# Side-chain replacements in a nanobody against a Marasmiineae NAD-binding protein

The surface covered by the nanobody, on an NAD-binding protein from Marasmiineae, consisted mostly of loops rich in methionine, leucine and proline, with polar side chains and exposed backbone among them. All structures and effects on binding described here were predicted by a model, and none was measured in a laboratory.

Target sequence: MVFIKSLGAALVTGASQGIGKAIAMRLAHDGYRVALNDLGHKRNQLEAVAEDINQKFGTETFVVPADVSKEEQVEVMVASSSKALGGLDVIVANAGIMGPTKPITELSMEEWDQVQQVNIRGVFLCYKWAGRDMIARGSKGRIIGASSMVGKQGVANLGSYAAAKFGVRGLTQVAALELGKYGITVNAYAPGAILTPMSESSFSDHSAPHKDLPSLPPFAKLGRPEDIASIVSYLASKEAHYITGQTISVNAGIHFD

Starting nanobody: QVQLVESGGGLVQAGGSLRLSCTASGRTLDTFAVAWFRQAPGKEREFLATVIVFLDKTYYMDSVKGRFTISRDKGKNTVYLQMDSLKPEDTAVYYCTAYNVLMFEDVYWGQGTQVTVSS

Computed backbone of the complex, before any changes:
């Protein structure tokens, strides 16, 4: 027997690679039609993800380049994704950047703002516009944001990143309290140390073993993007209706809260 | 970009010690895990040890646990592999690698440093 009915529509930001790609692939496998977002210069990578989904699962996708730090672009992204896919039932605000690693006393305002604009403003804008669309359509949807282990524990030289990831936790609680009356849940995930695949470098030569992600034993406590996609799949489900306002640590016990 | 340079290899008698260094340039290693691998001629690459830098958490294979110690110098952007009680079977090219564990980025490898343990 083949599942021919969709579970609804999902939008994943930062979907061209890494955790975002794994989430998009998992939600497509679950039966969602998936809108795939990343920056405009990542369109080719997004199209590759869309093709991979089509080959493996046959589910509908929509490629929507946009900068999550720009309100007009987020508004258009949500509206066009909802229109193209027939609604929006799940959003995963996964887009993020690390920013510089340096002492807080040496961090410029420009460096600070760059991280805040993507990692916290971007999440806020996704919550705002997806929430508005879900309310207007009567969707009992799922809003899922990206925090980090660094959103629960400060780390030296990661001041701008930590501030934004702590902020996602507070914003998630607020949105959960406000949107609960519409049957909408709002949660976040807090990954620990995740081993992610990488673009091939132009280091061409090379007898050195540098083309693949290192194979590490499980006791190294490094996760894979699929380990994050697993919890996102559950939080998106109808069964997760009693979980809201939570930022869930997914880190194999590296950090407790 | 990050460039990794290994150093500290050489010839040593069985029972001796060496300290390998892996120094990064271009960016700090703060958000990285750094791992040591080795490859003997005609053998597959073997994982030895890793440190998740910002947690200062280390993990070792049983074959080297107790003999090898991974450590770091925060000020020099350098990770070390202290190798004690060396055996002829430890003879190999030793590589360090760095990979970001918080964000999607490239995996970086050094060019390797030769360790030769004579009996």
């Amino acid at each position: 027997m083949v599942f021919i009915k969709s579970l609804g529509a999902a939008l994943v930001t930062g979907a061209s690679q890494g955790i975002g790609k794994a989430i998009a692939m998992r939600l497509a496998h679950d039966g969602y039609r998936v809108a795939l977002n990343d920056l405009g210069h990542k369109r080719n990578q997004l199209e590759a993800v869309a093709e991979d989904i089509n080959q493996k699962f046959g589910t509908e996708t929509f490629v929507v380049p946009a900068d999550v730090s720009k309100e007009e672009q987020v508004e258009v992204m949500v509206a066009s994704s909802s229109k193209a896919l027939g609604g929006l039932d799940v959003i995963v605000a996964n887009a993020g950047i690390m920013g510089p690693t340096k002492p807080i006393t040496e961090l410029s305002m420009e460096e600070w703002d760059q991280v805040q604009q993507v990692n916290i403003r971007g999440v806020f804008l996704c919550y705002k516009w997806a929430g508005r669309d879900m309310i207007a359509r009567g969707s009992k949807g799922r809003i899922i944001g990206a925090s980090s282990m660094v959103g629960k524990q400060g780390v030296a030289n990661l001041g701008s990143y930590a501030a934004a990831k702590f902020g996602v936790r507070g914003l998630t609680q607020v949105a959960a309290l406000e949107l609960g009356k519409y049957g909408i849940t709002v949660n976040a995930y807090a990954p620990g140390a995740i081993l992610t695949p990488m673009s091939e470098s132009s280091f061409s030569d090379h007898s050195a073993p540098h083309k693949d992600l290192p194979s590490l034993p499980p006791f190294a406590k490094l996760g894979r993007p699929e380990d994050i996609a697993s919890i996102v799949s559950y939080l998106a489900s109808k069964e997760a209706h009693y979980i809201t306002g939570q930022t869930i640590s997914v880190n194999a016990g590296i950090h407790f809260d | 970009q990050v460039q990794l340079v290994e150093s500290g290899g050489g010839l040593v008698q069985a029972g001796g010690s060496l300290r390998l260094s892996c120094t990064a340039s271009g960016r700090t290693l703060d958000t990285f895990a750094v791992a040591w691998f080795r490859q003997a001629p005609g053998k597959e690459r073997e994982f030895l040890a890793t440190v998740i830098v910002f947690l200062d958490k280390t993990y070792y294979m049983d074959s080297v646990k107790g003999r090898f110690t991974i450590s770091r110098d925060k000020g020099k952007n350098t990770v070390y592999l202290q190798m004690d009680s060396l055996k002829p079977e430890d003879t190999a090219v030793y590589y360090c690698t760095a990979y970001n564990v918080l964000m999607f980025e490239d995996v970086y490898w050094g060019q390797g440093t030769q360790v030769t343990v004579s009996s």

Residues were numbered sequentially along each chain, not by an antibody scheme. Of the binder's three variable loops, CDR1 initially lay against target M98 and L158, CDR2 against target M149 and F219–L222, and CDR3 chiefly along target A193–M198. The framework met target P214, L216 and P217.

1. F104P+D106L, both in CDR3, ranked worse than the starting design, which remained the running best. Binder F104 had rested against target Q17, T196, P197 and M198, and binder D106 against target M198. The mutant could not be placed reliably. Losing the aromatic ring or stiffening the loop may have mattered, but the replacements were not tested separately.

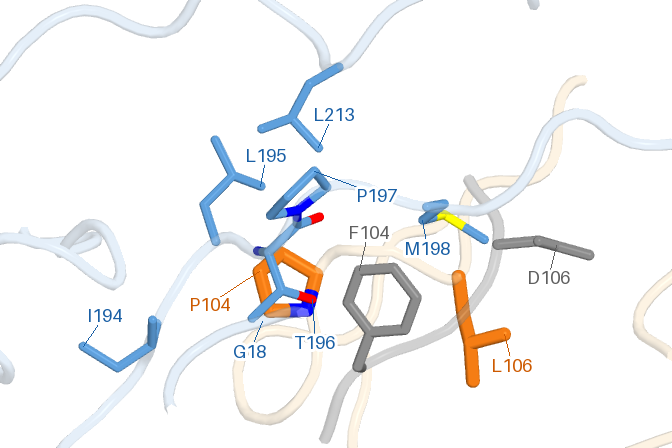
F104P+D106L laid onto the earlier pose near target T196, P197 and M198, with old side chains gray, new ones orange and target residues blue. Only one of the repeated predictions is pictured each time, with dashes for its possible hydrogen bonds; some don't hold up in repeat predictions, and the text doesn't count them.

2. L55V+M103D ranked better and became the running best. In CDR2, the smaller V55 kept target M149 but lost target I254. In CDR3, M103 had lain on target I97 and M98, whereas D103 sat against target G18 and I19, hydrogen-bonding to the I19 backbone and to target T196. The pose shifted, bringing binder F104 onto target G96–M98. A carboxylate plausibly suited the backbone and hydroxyl groups there, although neither replacement could be credited alone.

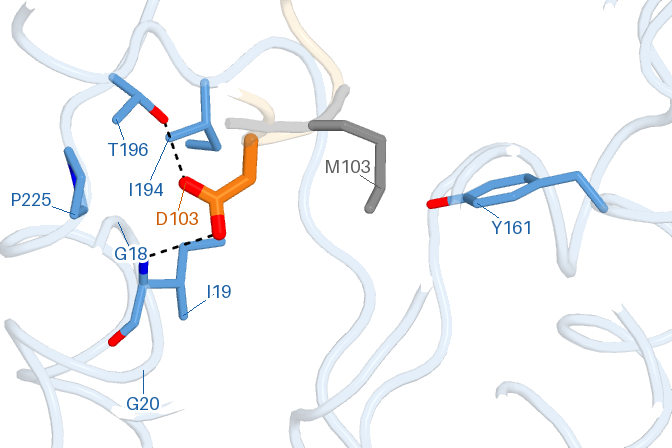
M103D with target G18, I19 and T196.

3. With V55I+E105L, the design ranked worse than the running best. Binder position 55 exchanged target M149 for I254. In CDR3, E105 had touched target Q17 and T196, while L105 made only a hydrogen bond from its backbone to T196. Binder D103 also gained a bond to target Y161 and lost the one to the target I19 backbone, suggesting a wider disturbance of the loop.

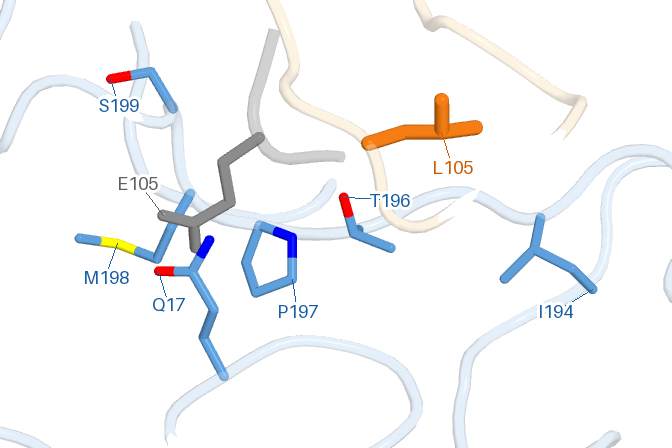
E105L with target Q17, T196 and M198.

4. T31I+K57T ranked better, and both replacements were carried forward. In CDR1, I31 met target M98 and L158 as threonine had, perhaps matching their nonpolar side chains more closely. CDR2 position 57 stayed peripheral, grazing target I254 before and K221 after. Elsewhere, binder D103 gained a backbone-to-backbone hydrogen bond with target I194, while CDR1 lost hydrogen bonds to target T101 and N157. Each replacement's share was unresolved.

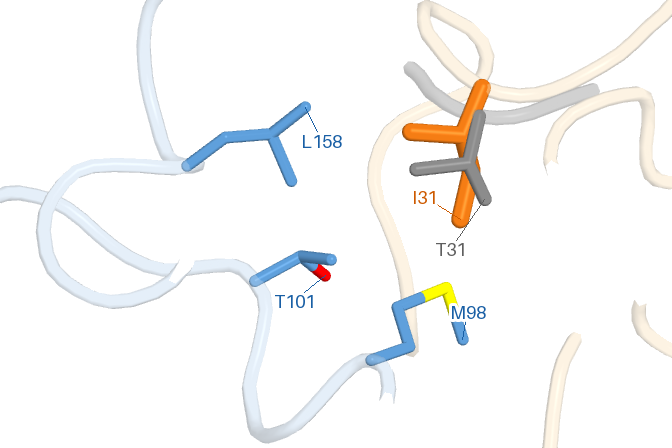
T31I with target M98, T101 and L158.

5. The mutant F54M+E105T ranked far worse. In the running best, F54 of CDR2 contacted target M149 and V155, and binder E105 hydrogen-bonded to target S199 and S202. Threonine may have been too short to reach those serines, but the mutant gave no dependable structure in which to check this.

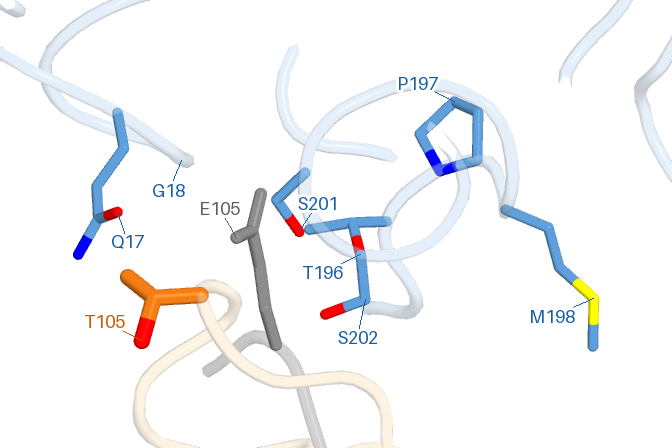
E105T with target Q17, T196 and S202.

6. Y59M+T97D also ranked far worse. The CDR2 tyrosine had leaned on target F219 and hydrogen-bonded to the backbone of target K221, while T97, at the base of CDR3, had no consistent target contact. The mutant's placement was uncertain. Either removing the ring or adding a charge near the nanobody core could have been responsible.

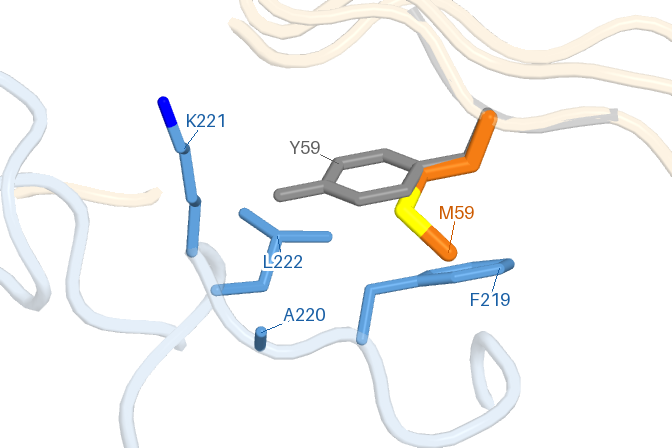
Y59M laid onto the earlier pose near target F219 and K221.

7. F54M alone ranked better and joined the running best. Binder M54 retained target M149 and gave up V155, so the contacts did not explain the gain. The result did point to E105T as the damaging replacement in mutant 5.

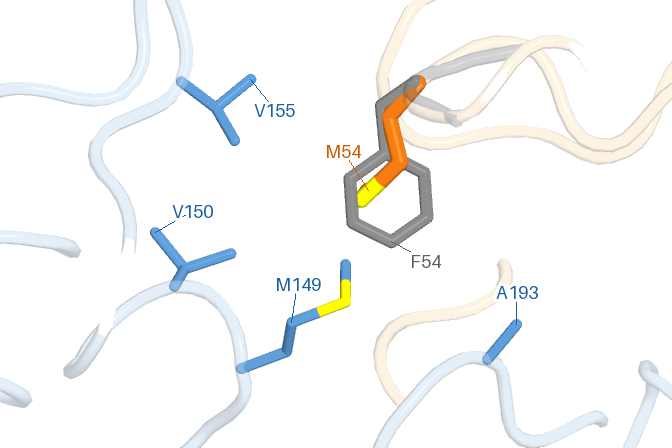
F54M with target M149, V150 and V155.

8. Combining T28I+E105T gave a design that ranked far worse. T28 in CDR1 had contacted target T101 and N157, with a hydrogen bond from its backbone to T101. Binder E105 had extended across target Q17, T196 and M198 to bond with target S202. No trustworthy pose emerged. The outcome agreed with a cost for E105T but left the effect of T28I unknown.

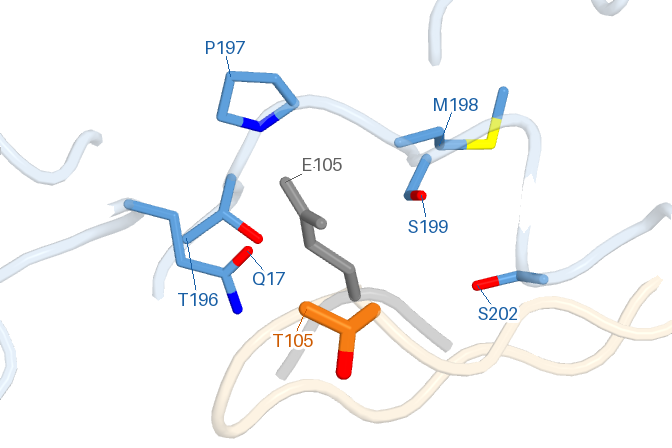
E105T with target Q17, M198 and S202.

9. The single CDR3 replacement V107E ranked far worse. Valine had made a nonpolar contact with target M198, and the glutamate mutant could not be positioned with confidence. A charged group, which is costly to remove from water, was probably a poor partner for that methionine.

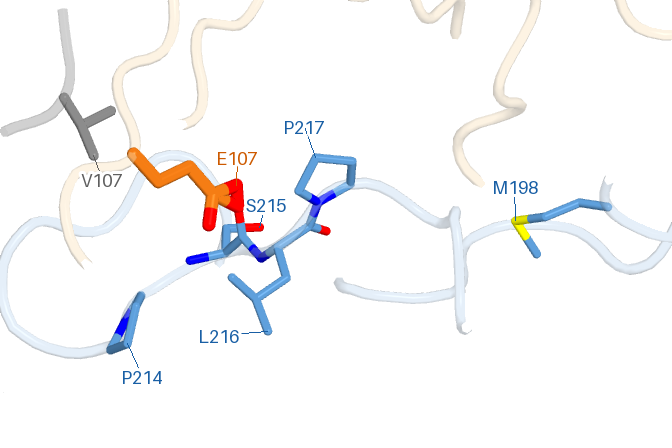
V107E with target M198, P214 and L216.

10. T28I+V107E likewise ranked far worse. It altered both the CDR1 contact with target T101 and N157 and the CDR3 contact with target M198, and its new contacts could not be established. Because V107E had been so damaging alone, little could be inferred about T28I.

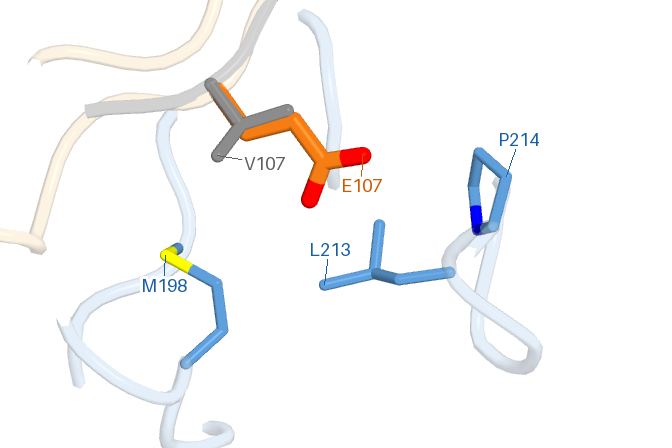
V107E laid onto the earlier pose near target M198, L213 and P214.

11. After Y99G in CDR3, the design ranked far worse. Tyrosine had pressed against target L216 and hydrogen-bonded to the backbone of target P214, whereas glycine only brushed target L195. Binder R27 and T28 also lost contact with target M98 and T101, respectively. Removing the side chain likely left a gap and loosened the loop.

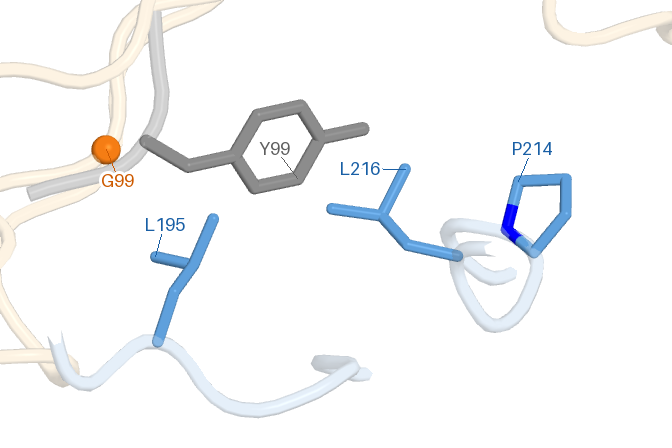
Y99G with target L195, P214 and L216.

12. E105T+V107E ranked far worse than the running best. Both original CDR3 side chains had touched target M198, and E105 had also bonded to target S202. The mutant's binding mode was unresolved, and nothing suggested that moving the negative charge two positions along the loop could compensate for its removal.

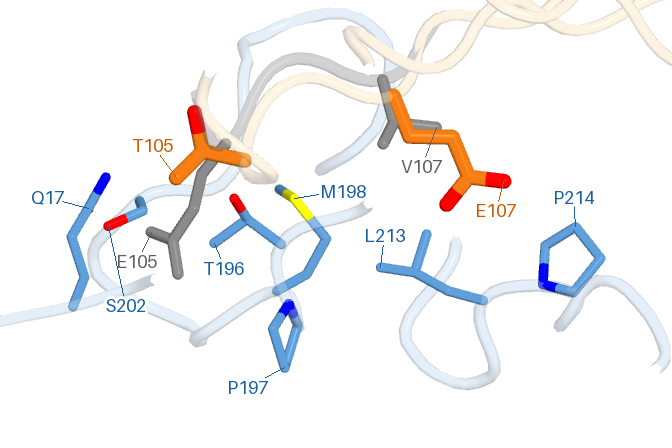
E105T+V107E laid onto the earlier pose near target T196, M198 and S202.

13. L102P, in the middle of CDR3, ranked far worse. Leucine had contacted target M98 and Y161, and the proline mutant had no reliable placement. Proline has less reach and restricts the backbone, which may have disturbed the hydrogen bonds that the flanking binder residues V101 and D103 made with target I194.

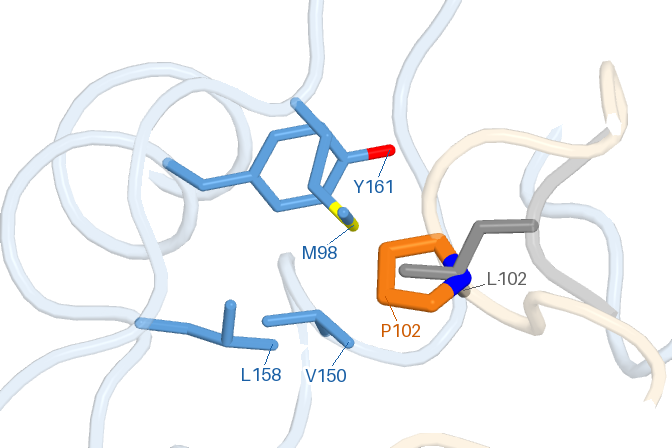
L102P with target M98, L158 and Y161.

14. For N100Q+V107E, the ranking was far worse. CDR3 position 100 made only glancing contact with target M98 and I194 before and after, and no longer reached L195. Binder E107 still lay on target M198, consistent with a charge sitting against a nonpolar surface. Binder L102 lost target Y161, and binder D103 bonded to that tyrosine while losing target G18 and its bond to the I19 backbone.

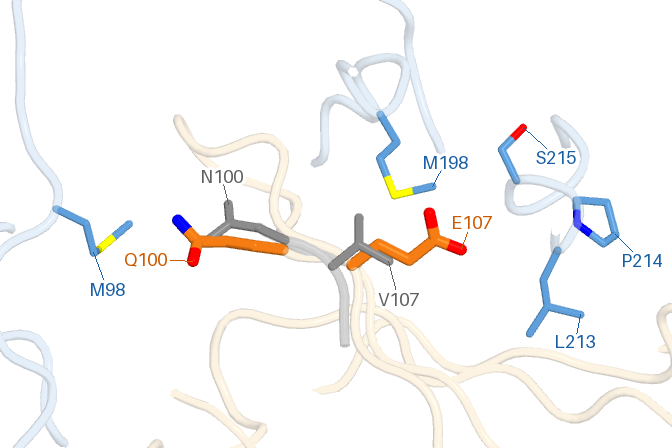
N100Q+V107E with target M98, M198 and P214.

15. I31Y in CDR1 ranked worse. Tyrosine kept the isoleucine's contacts with target M98, T101 and L158 and added a hydrogen bond to T101. However, binder R27 lost target M98 and binder T28 lost target T101. The larger ring may have displaced its neighbours at a cost that the new bond did not repay.

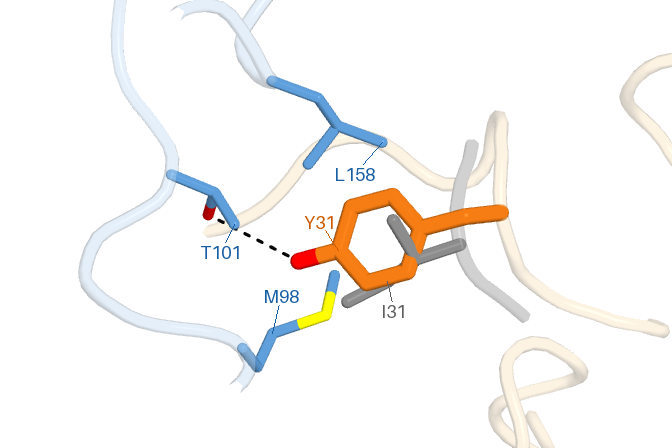
I31Y with target M98, T101 and L158.

16. The CDR3 pair N100Q+E105T ranked worse. Binder Q100 scarcely reached target I194. Binder T105 touched target L195 and hydrogen-bonded to both backbone and side chain of target T196, but lacked the glutamate's contacts with target Q17, M198 and S202. Binder L102 again lost target Y161. Close-range bonds apparently did not make up for the longer side chain, although the drop was smaller than in the other E105T mutants.

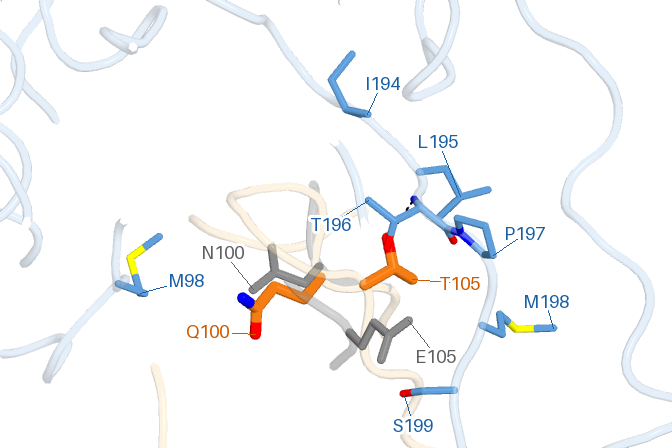
N100Q+E105T with target I194, L195 and T196.

17. T50V+Y59P, both in CDR2, ranked far worse. Both original residues had rested on target F219. Binder V50 only skimmed target A220, and binder P59 made no lasting contact. Some CDR1 and CDR3 contacts disappeared as well. Uncovering F219, or distorting the binder's strand with proline, could have explained the result.

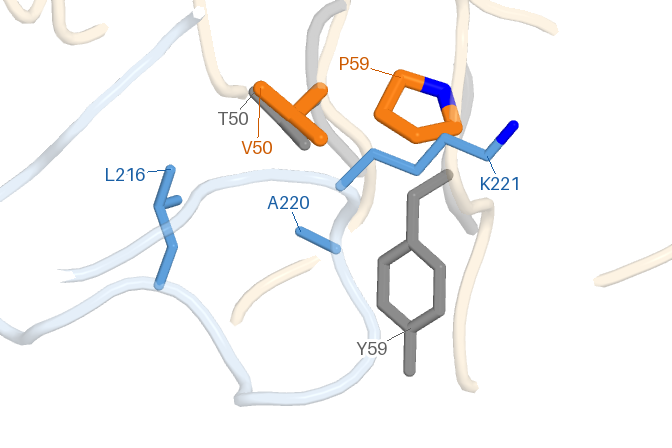
T50V+Y59P near target L216, A220 and K221, with the old binder laid onto the new pose.

The best design overall was mutant 7, which carried T31I+F54M+L55V+K57T+M103D. It ranked far better than the start, and its interface was predicted with moderate confidence.

Final nanobody: QVQLVESGGGLVQAGGSLRLSCTASGRTLDIFAVAWFRQAPGKEREFLATVIVMVDTTYYMDSVKGRFTISRDKGKNTVYLQMDSLKPEDTAVYYCTAYNVLDFEDVYWGQGTQVTVSS

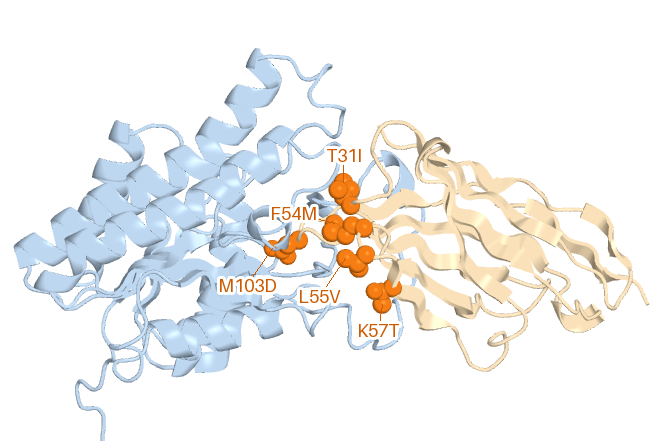
The whole final complex, with the target pale blue, the binder pale orange and side chains that differ from the start as orange spheres.

The predictions favored a CDR3 whose backbone paired with target I194 through binder V101 and D103. They favored a short acidic residue at binder position 103, facing target G18, I19 and T196, and a longer glutamate at 105, reaching target S202. Nonpolar contacts surrounded this polar centre: binder L102 and F104 on target M98 and Y161, binder V107 on target M198, and binder Y99, F37 and F47 along target P214–P217. In the other loops, the preferred design had medium or small nonpolar side chains at binder 31, 54 and 55, and kept T50 and Y59 on target F219. Of the retained replacements, only F54M was tested alone.

The predictions disfavored glutamate at binder 107, threonine at 105, glycine at 99, tyrosine at 31 and proline at 102. Prolines at binder 59 and 104 also appeared only in mutants that ranked worse or far worse, though each came with a second replacement.